Side-chain swaps in a nanobody against a DUF4136 domain-containing protein

The target was a DUF4136 domain-containing protein from Opitutaceae, with the sequence: MRLLLLIVSLASLTACSSTDIRRDPATDLNQFKRFYVETRINDNHATDAVIAAELRSLGFEATHGHLTMIPDDIDVLITYDARWTWDFRSYLINLEITAQHPRTLKLIATGNAHHPGITKKEPAKMVRAIFKKFFKQT

The starting nanobody, numbered sequentially along its chain, was: QVQLVESGGGLVQPRGSLRLSCAASGFTFYYGRMSWYRQAPGKEREMVSTINIFTGYTNYSDSVKGRFTISRDNAKNTVYLHMNSLKPEDTAVYYCNAGAFSDGPWGQGTQVTVSS

Modelled complex:
Amino acid sequence: MRLLLLIVSLASLTACSSTDIRRDPATDLNQFKRFYVETRINDNHATDAVIAAELRSLGFEATHGHLTMIPDDIDVLITYDARWTWDFRSYLINLEITAQHPRTLKLIATGNAHHPGITKKEPAKMVRAIFKKFFKQT
Amino acid sequence: QVQLVESGGGLVQPRGSLRLSCAASGFTFYYGRMSWYRQAPGKEREMVSTINIFTGYTNYSDSVKGRFTISRDNAKNTVYLHMNSLKPEDTAVYYCNAGAFSDGPWGQGTQVTVSS
């Protein structure tokens, strides 16, 4: 009984995080140069800036802003959906990132990182989890 | 299995130049990029430069922009870091990396020392 309770307690501390992606096998995101991250109206956490910074760390050109400010020469449009919750501070529990052709909106890739657990994860780490899968060679 | 071997490090005077090489073997690049990182004693490893091996697009940290140039030779699976106008603060072990976000694989490193 006590050992089983300890095992359950330890399991709950490891929280079930997941990262899933789906991508067009005909399109390799590594072949693009310029990315634009759409600023989401209801995001008060500057998640678009975090996403753009992580793309730049991978060696891409990346900017962010509203769709009315999109440069003419963007190769990939990045959109996202971020779900935040509160426990003494805001923390990110779910992040979806979508990569599309900027003119046709044809899907190139979509990914979802979910971290509903007891431990809080930096938004940048959730972005990295998705992008490791987006940009991995097949 | 990918293996990365850096070379070209050494001792150099301030405002001097060096060329580092990173030879890759094993199989093709995992993330379509090669990066140089550096680590000074007591500091965290930091990104220096990245090249997309398909498009040739390059990116640099602010601390090295205009002084360092990354290039590649796809026929030899080799990436170079041309370092000009070297400063004492460029003293570090330089590593090449074929992963993403500081994931491996990593090379063994090559020491660059810029005398003061």
């Amino acid at each position: 009984m006590r050992l089983l309770l300890l095992i359950v307690s330890l399991a709950s501390l490891t929280a079930c995080s997941s990262t899933d992606i789906r991508r067009d096998p005909a399109t390799d995101l590594n072949q693009f140069k310029r990315f634009y991250v759409e600023t989401r109206i209801n995001d008060n956490h500057a998640t678009d800036a975090v996403i753009a910074a992580e793309l730049r760390s991978l060696g891409f050109e990346a900017t962010h802003g509203h769709l009315t400010m999109i440069p003419d020469d963007i190769d990939v449009l990045i959109t996202y959906d971020a779900r935040w919750t509160w426990d003494f501070r805001s923390y990110l529990i779910n992040l979806e990132i979508t990569a599309q052709h900027p003119r046709t909106l044809k899907l190139i890739a979509t990914g979802n990182a979910h971290h509903p657990g007891i431990t809080k994860k930096e938004p940048a780490k959730m972005v990295r989890a998705i992008f490791k899968k987006f940009f991995k060679q097949t | 299995q990918v293996q990365l071997v850096e070379s070209g490090g050494g001792l150099v005077q301030p405002r001097g130049s060096l060329r580092l090489s990173c030879a890759a073997s094993g199989f093709t690049f995992y993330y379509g990029r090669m990066s140089w990182y550096r680590q000074a004693p007591g500091k965290e490893r930091e990104m220096v430069s990245t090249i997309n091996i398909f498009t040739g697009y390059t990116n640099y940290s602010d601390s090295v922009k205009g002084r360092f140039t990354i290039s590649r030779d796809n026929a030899k699976n080799t990436v170079y870091l041309h370092m000009n106008s070297l400063k004492p603060e460029d003293t570090a072990v330089y590593y090449c990396n074929a992963g993403a976000f500081s994931d491996g694989p990593w090379g063994q490193g090559t020491q660059v020392t810029v005398s003061s």

All structures and effects on binding were computed rather than measured, and may be mistaken.

The first variant, Y31N/Y57Q, was a poorer predicted binder than the starting nanobody, which remained the working design. Tyr31 in CDR1 had rested against the target's Lys132, Phe135 and Lys136, and Tyr57 in CDR2 against its Lys33, Gly59, Phe60 and Glu61. The variant could not be placed reliably on the target. Small amides probably could not replace the broad faces of the rings, although the two swaps were not separated.

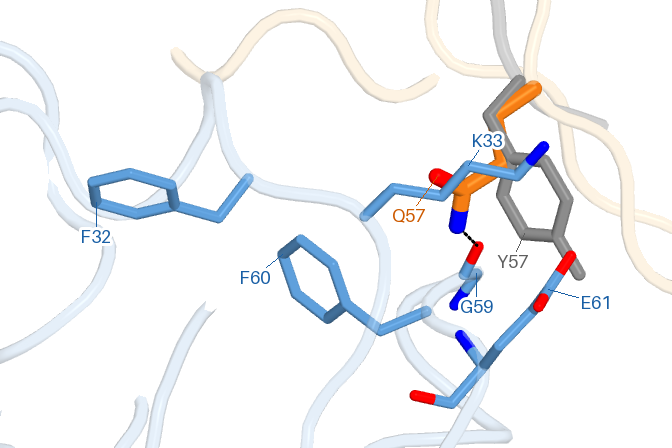
The Y57Q swap, with the old side chain in gray, the new one in orange, and target residues Phe32, Lys33, Gly59, Phe60 and Glu61 in blue. Each close-up shows one of several predicted models, with close polar atoms joined by dashes; only those that persist from model to model count as bonds in the text.

G32P/Y57K/F101L gave a large predicted loss, with no dependable model of the complex. Phe101 in CDR3 had lain among the target's helical residues Glu54, Leu58, Arg128, Phe131 and Lys132, a site that leucine might fill less well. A lysine at position 57 might also be repelled by target Lys33, and proline would constrain CDR1 where Gly32 had only grazed the target.

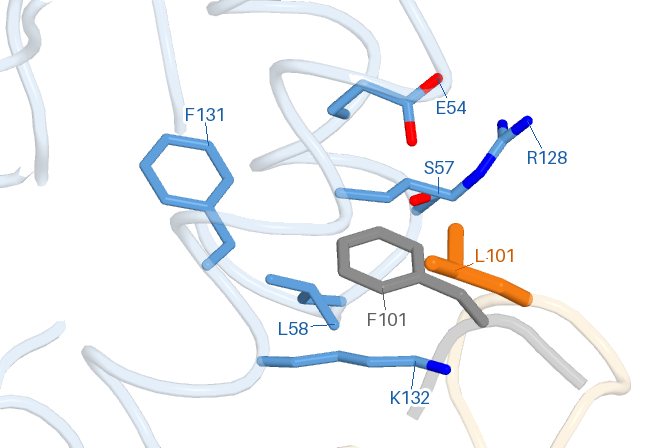
F101L beside target residues Glu54, Leu58, Arg128, Phe131 and Lys132.

Y31T/N59S/F101L was predicted to weaken binding greatly, and its position on the target was uncertain. It removed the rings of Tyr31 and Phe101, both of which had met target Lys132, and shortened Asn59, which had hydrogen-bonded to the backbone of target Arg56. Lost aromatic packing was a plausible cause, but no single swap could be blamed.

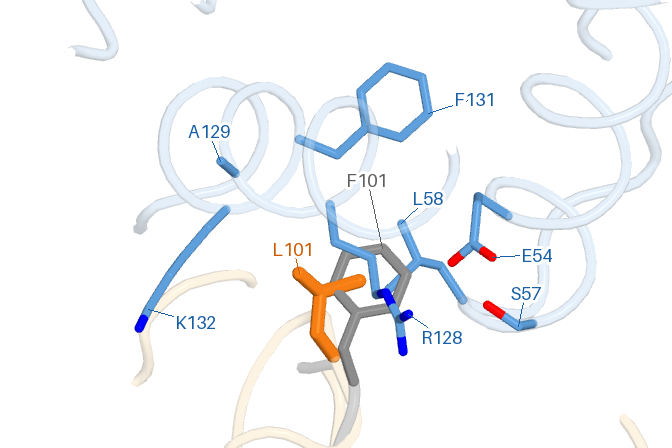
F101L with nearby target residues, including Leu58, Arg128, Ala129 and Phe131.

G32S/N59H was a better predicted binder and became the working design. His59 lay against target Ser57 in place of the asparagine's bond to Arg56, while Ser32 only brushed target Gln137. Elsewhere, the binder's Asn52 gained packing and a hydrogen bond at the backbone of target Gly59, Tyr31 left target Lys132 and Lys136 for Gln31, and Tyr30 lost its backbone bond to target Gln137. The gain may therefore have come from a resettling of the loops as much as from either new side chain.

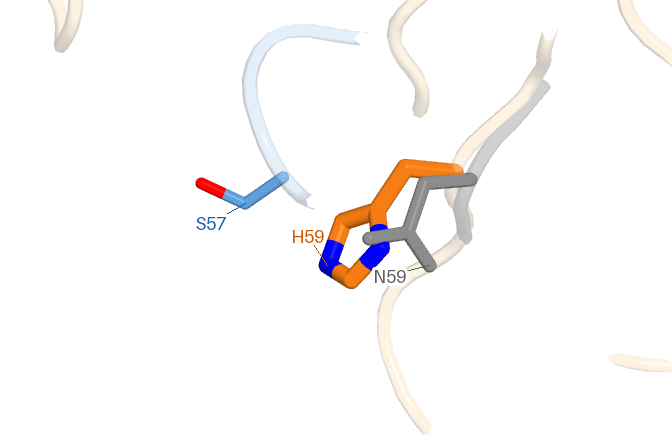
N59H beside target Ser57, with the earlier binder laid onto the new pose.

Y31F/F101M was predicted to be very harmful and yielded no trustworthy complex. The first swap took only the hydroxyl from the ring that now lay on target Gln31. The second put a flexible chain where Phe101 had met target Leu58 and Phe131. Both positions stayed hydrophobic, which suggested that hydrophobicity alone was insufficient at one or both.

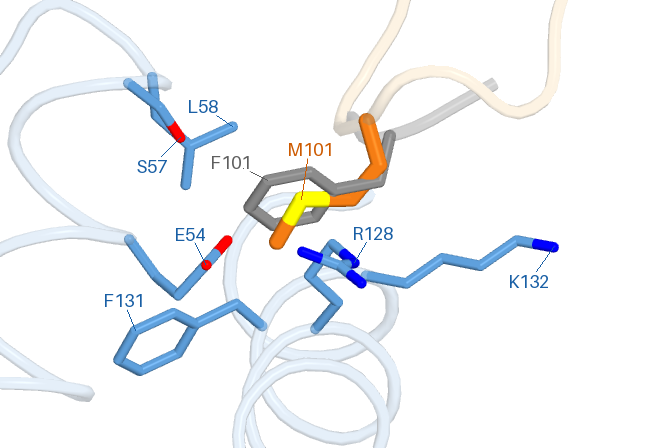
F101M among target residues Glu54, Leu58, Arg128, Phe131 and Lys132.

R33D/N52V/A98Y was a far poorer predicted binder, with no clear binding arrangement. Arg33 had hydrogen-bonded to target Asn30 and leaned on Leu58, and Asn52 had bonded to the target backbone at Leu58 and Gly59. Neither an aspartate nor a valine side chain would normally donate such bonds. Tyrosine also added bulk where Ala98 had just reached target Gln137, so any of the swaps could have contributed.

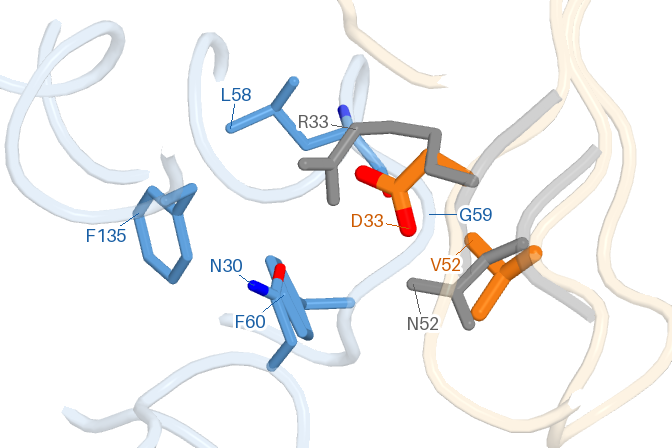
R33D and N52V near target Asn30, Leu58, Gly59 and Phe60, with the variant laid onto the earlier design's pose.

Y31N/Y57A produced a large predicted loss. Asn31 gave up the tyrosine's packing on target Gln31 and merely skimmed Gln137. Ala57 kept only a faint contact with target Gly59, where Tyr57 had covered Gly59, Phe60 and Glu61. The binder's Asn52 also let go of Gly59, and Phe54 of target Phe32. New contacts between His59 and target Arg56 apparently did not make up for this looser hold on the target's loops.

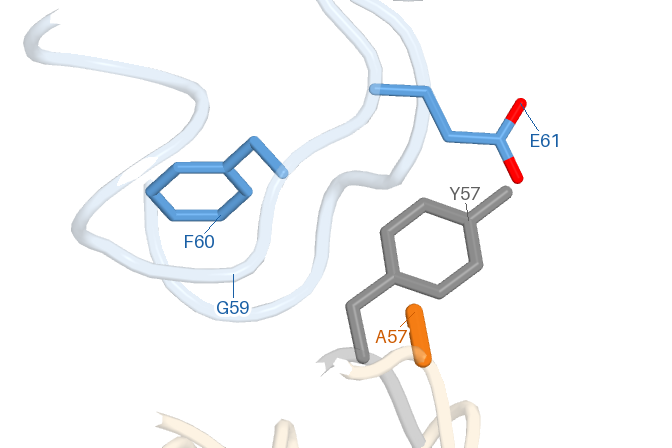
Y57A opposite target residues Gly59, Phe60 and Glu61.

The single swap M34I was predicted to strengthen binding and was carried forward. Neither methionine nor isoleucine made a lasting contact with the target. Nearby, however, Ser32 gained packing and a hydrogen bond with target Asn30, and the backbone of Tyr30 bonded to target Gln137. Tyr31 lost its packing on target Gln31, as did Phe54 on target Phe32 and Lys33. The branched isoleucine may have acted indirectly, by changing how CDR1 sat on the nanobody's core.

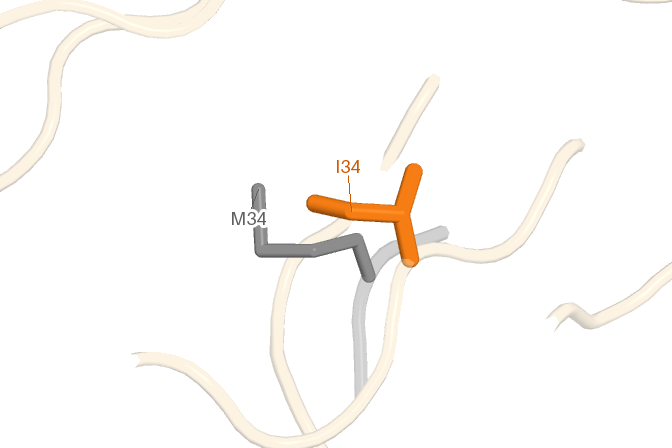
M34I, with no target residue close enough to be drawn.

S32K/F101L was predicted to weaken binding sharply, and no convincing complex emerged. Ser32 had been hydrogen-bonded to target Asn30 and Gln137, in a space that a long lysine might not fit. F101L again removed the ring beside target Leu58 and Phe131. Its recurrence in large losses made it suspect, though it was always accompanied by other swaps.

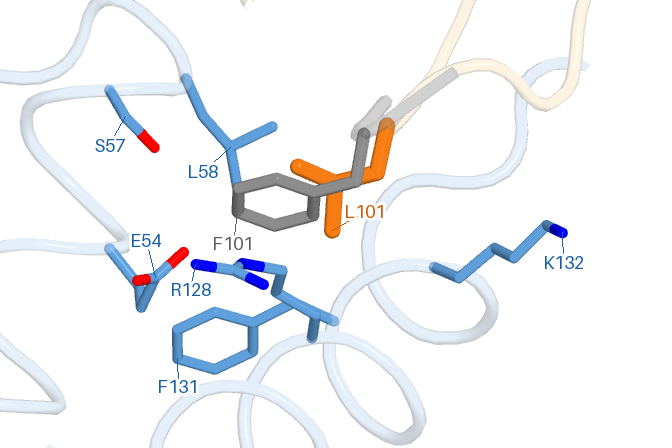
F101L facing target residues Glu54, Ser57, Leu58, Arg128, Phe131 and Lys132.

S32N was predicted to be harmless but brought no clear gain, so the working design kept serine. Asn32 did much the same job, lying against target Asn30 and hydrogen-bonding to its backbone and to Gln137. In CDR3, Ser102 gained a hydrogen bond and Asp103 a salt bridge with target Lys132, while in CDR2, Asn52 and Thr55 lost bonds to the target backbone at Leu58 and Gly59. These changes may have roughly cancelled.

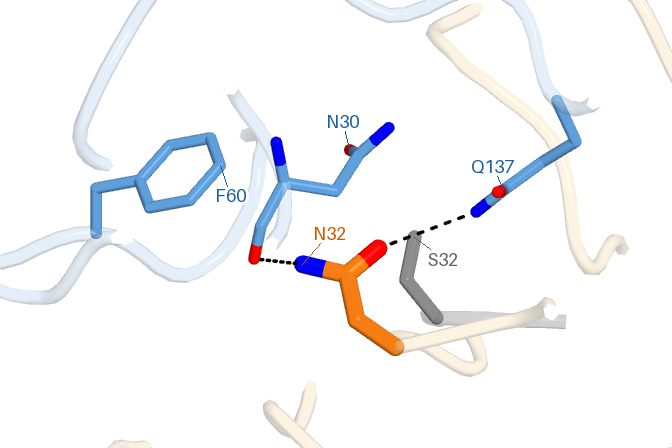
S32N near target residues Asn30, Phe60 and Gln137.

R33Y on its own was a much poorer predicted binder and could not be positioned with any certainty. Arg33 had hydrogen-bonded to target Asn30 and to the backbone of Leu58 while also lying against that leucine. Arginine's long, flexible chain ends in several hydrogen-bond donors, and a rigid ring with one hydroxyl probably could not link these separate stretches of the target in the same way.

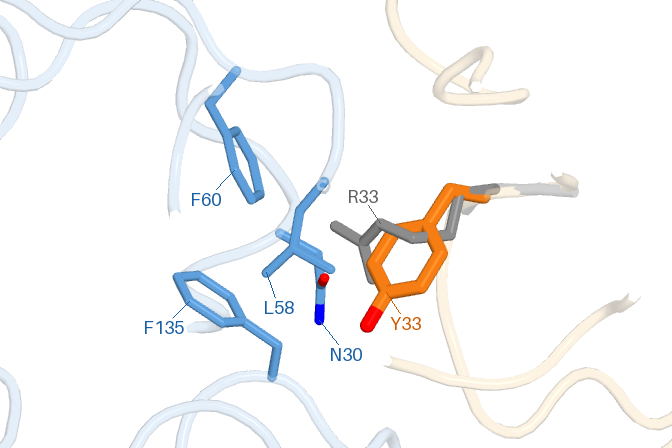
R33Y among target residues Asn30, Leu58, Phe60 and Phe135.

R33D, also made alone, gave a large predicted loss and left the complex poorly defined. Aspartate is short and negatively charged, and is ill suited to bonding with a backbone carbonyl such as that of target Leu58. Since both a large aromatic and a small acidic residue fared badly, the position seemed to depend on arginine's combination of reach and donor groups, and perhaps on its charge.

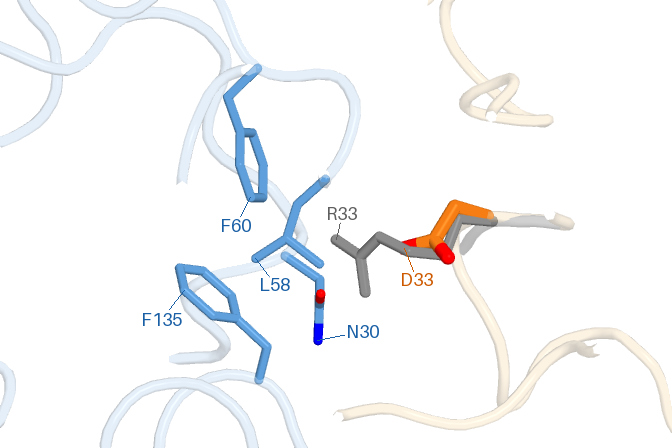
R33D near target Asn30, Leu58, Phe60 and Phe135, with the variant laid onto the earlier design's pose.

Y30R/H59S/A100P was predicted to be helpful, and all three swaps entered the working design. Ala100 had made only glancing contact with target Leu58, Lys132 and Phe135, whereas Pro100 sat against Lys132, Phe135 and Lys136. Arg30 and Ser59 had no persistent partners, giving up Tyr30's backbone bond to target Gln137 and His59's packing on target Arg56 and Ser57. Tyr31 settled onto target Asn30 and Gln31, and Arg33 onto target Phe60, while Ser32 lost its hold on Asn30. Proline's added nonpolar surface and stiffer backbone offered a likely explanation, but its effect was not isolated.

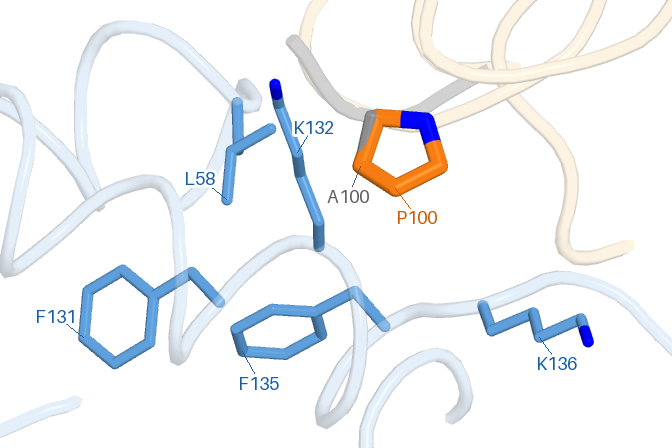
A100P beside target residues Leu58, Phe131, Lys132, Phe135 and Lys136.

G99F/F101Y was predicted to be strongly harmful, with no reliable placement on the target. Gly99 had lain just within reach of target Gln137, and phenylalanine there could have crowded the interface or distorted CDR3. Tyrosine kept the ring at position 101 but added a hydroxyl, which might be costly to bury near target Leu58 and Phe131.

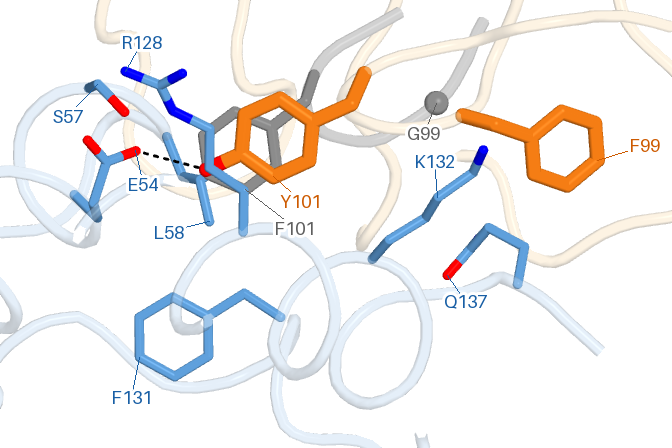
F101Y and G99F with target residues including Leu58, Arg128, Phe131, Lys132 and Gln137.

F27L/Y31H/P100I was a far poorer predicted binder and was not retained. Ile100 met the same target residues as proline, so its contacts did not explain the result. Leu27 lost the phenylalanine's light touch on target Gln137 and Thr138, and His31 lost the tyrosine's packing on target Asn30 and Gln31. Arg33, Asn52 and Phe54 also lost contacts with target Phe60, Leu58 and Lys33, respectively. Met47 and Thr50 now reached target Ser57, and Tyr57 reached Phe60, suggesting that the nanobody had shifted to a less favorable fit.

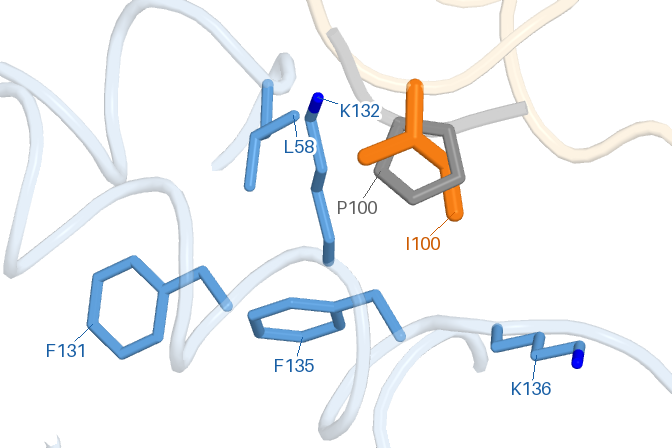
P100I against target residues Leu58, Phe131, Lys132, Phe135 and Lys136.

The best design overall differed from the start by Y30R/G32S/M34I/N59S/A100P. It was a far better predicted binder than the starting nanobody, and its interface was modelled with confidence.

Its sequence was: QVQLVESGGGLVQPRGSLRLSCAASGFTFRYSRISWYRQAPGKEREMVSTINIFTGYTSYSDSVKGRFTISRDNAKNTVYLHMNSLKPEDTAVYYCNAGPFSDGPWGQGTQVTVSS

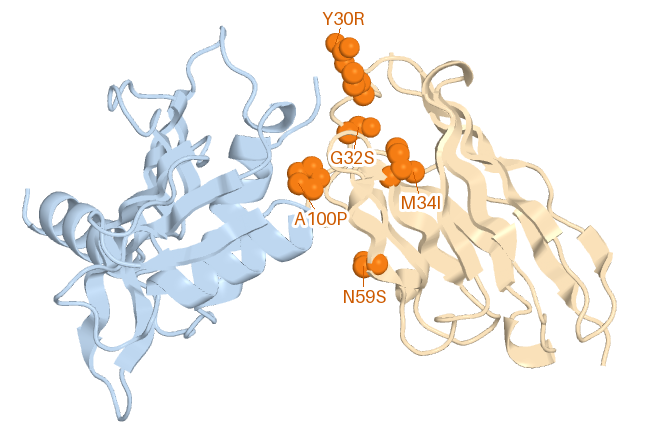
The whole final complex, with the target in pale blue, the binder in pale orange and the side chains that differ from the start as orange spheres.

Taken together, the predictions favored a binder that held both the target's loops and its helical surface around Leu58, Phe131 and Phe135. The clearest preference was for arginine at binder position 33, linking target Asn30, Leu58 and Phe60, where tyrosine and aspartate each caused a large predicted loss. On the helices, the predictions favored Phe101, with Pro100 beside it and Asp103 against target Lys132. Along the target's Asn30 to Lys33 and Gly59, they favored the aromatic Tyr31, Phe54 and Tyr57, supported by hydrogen bonds from Asn52 and Thr55 to the target backbone, while Thr28 held the backbone of target Thr138.

A small polar residue, serine or asparagine, suited binder position 32, and isoleucine was preferred to methionine at 34, whereas positions 30 and 59 needed no lasting target contact. Besides replacing Arg33, the predictions argued against replacing Tyr31, Tyr57 or Phe101, even conservatively in the case of Tyr31 and Phe101, although the evidence for these three came only from combined swaps.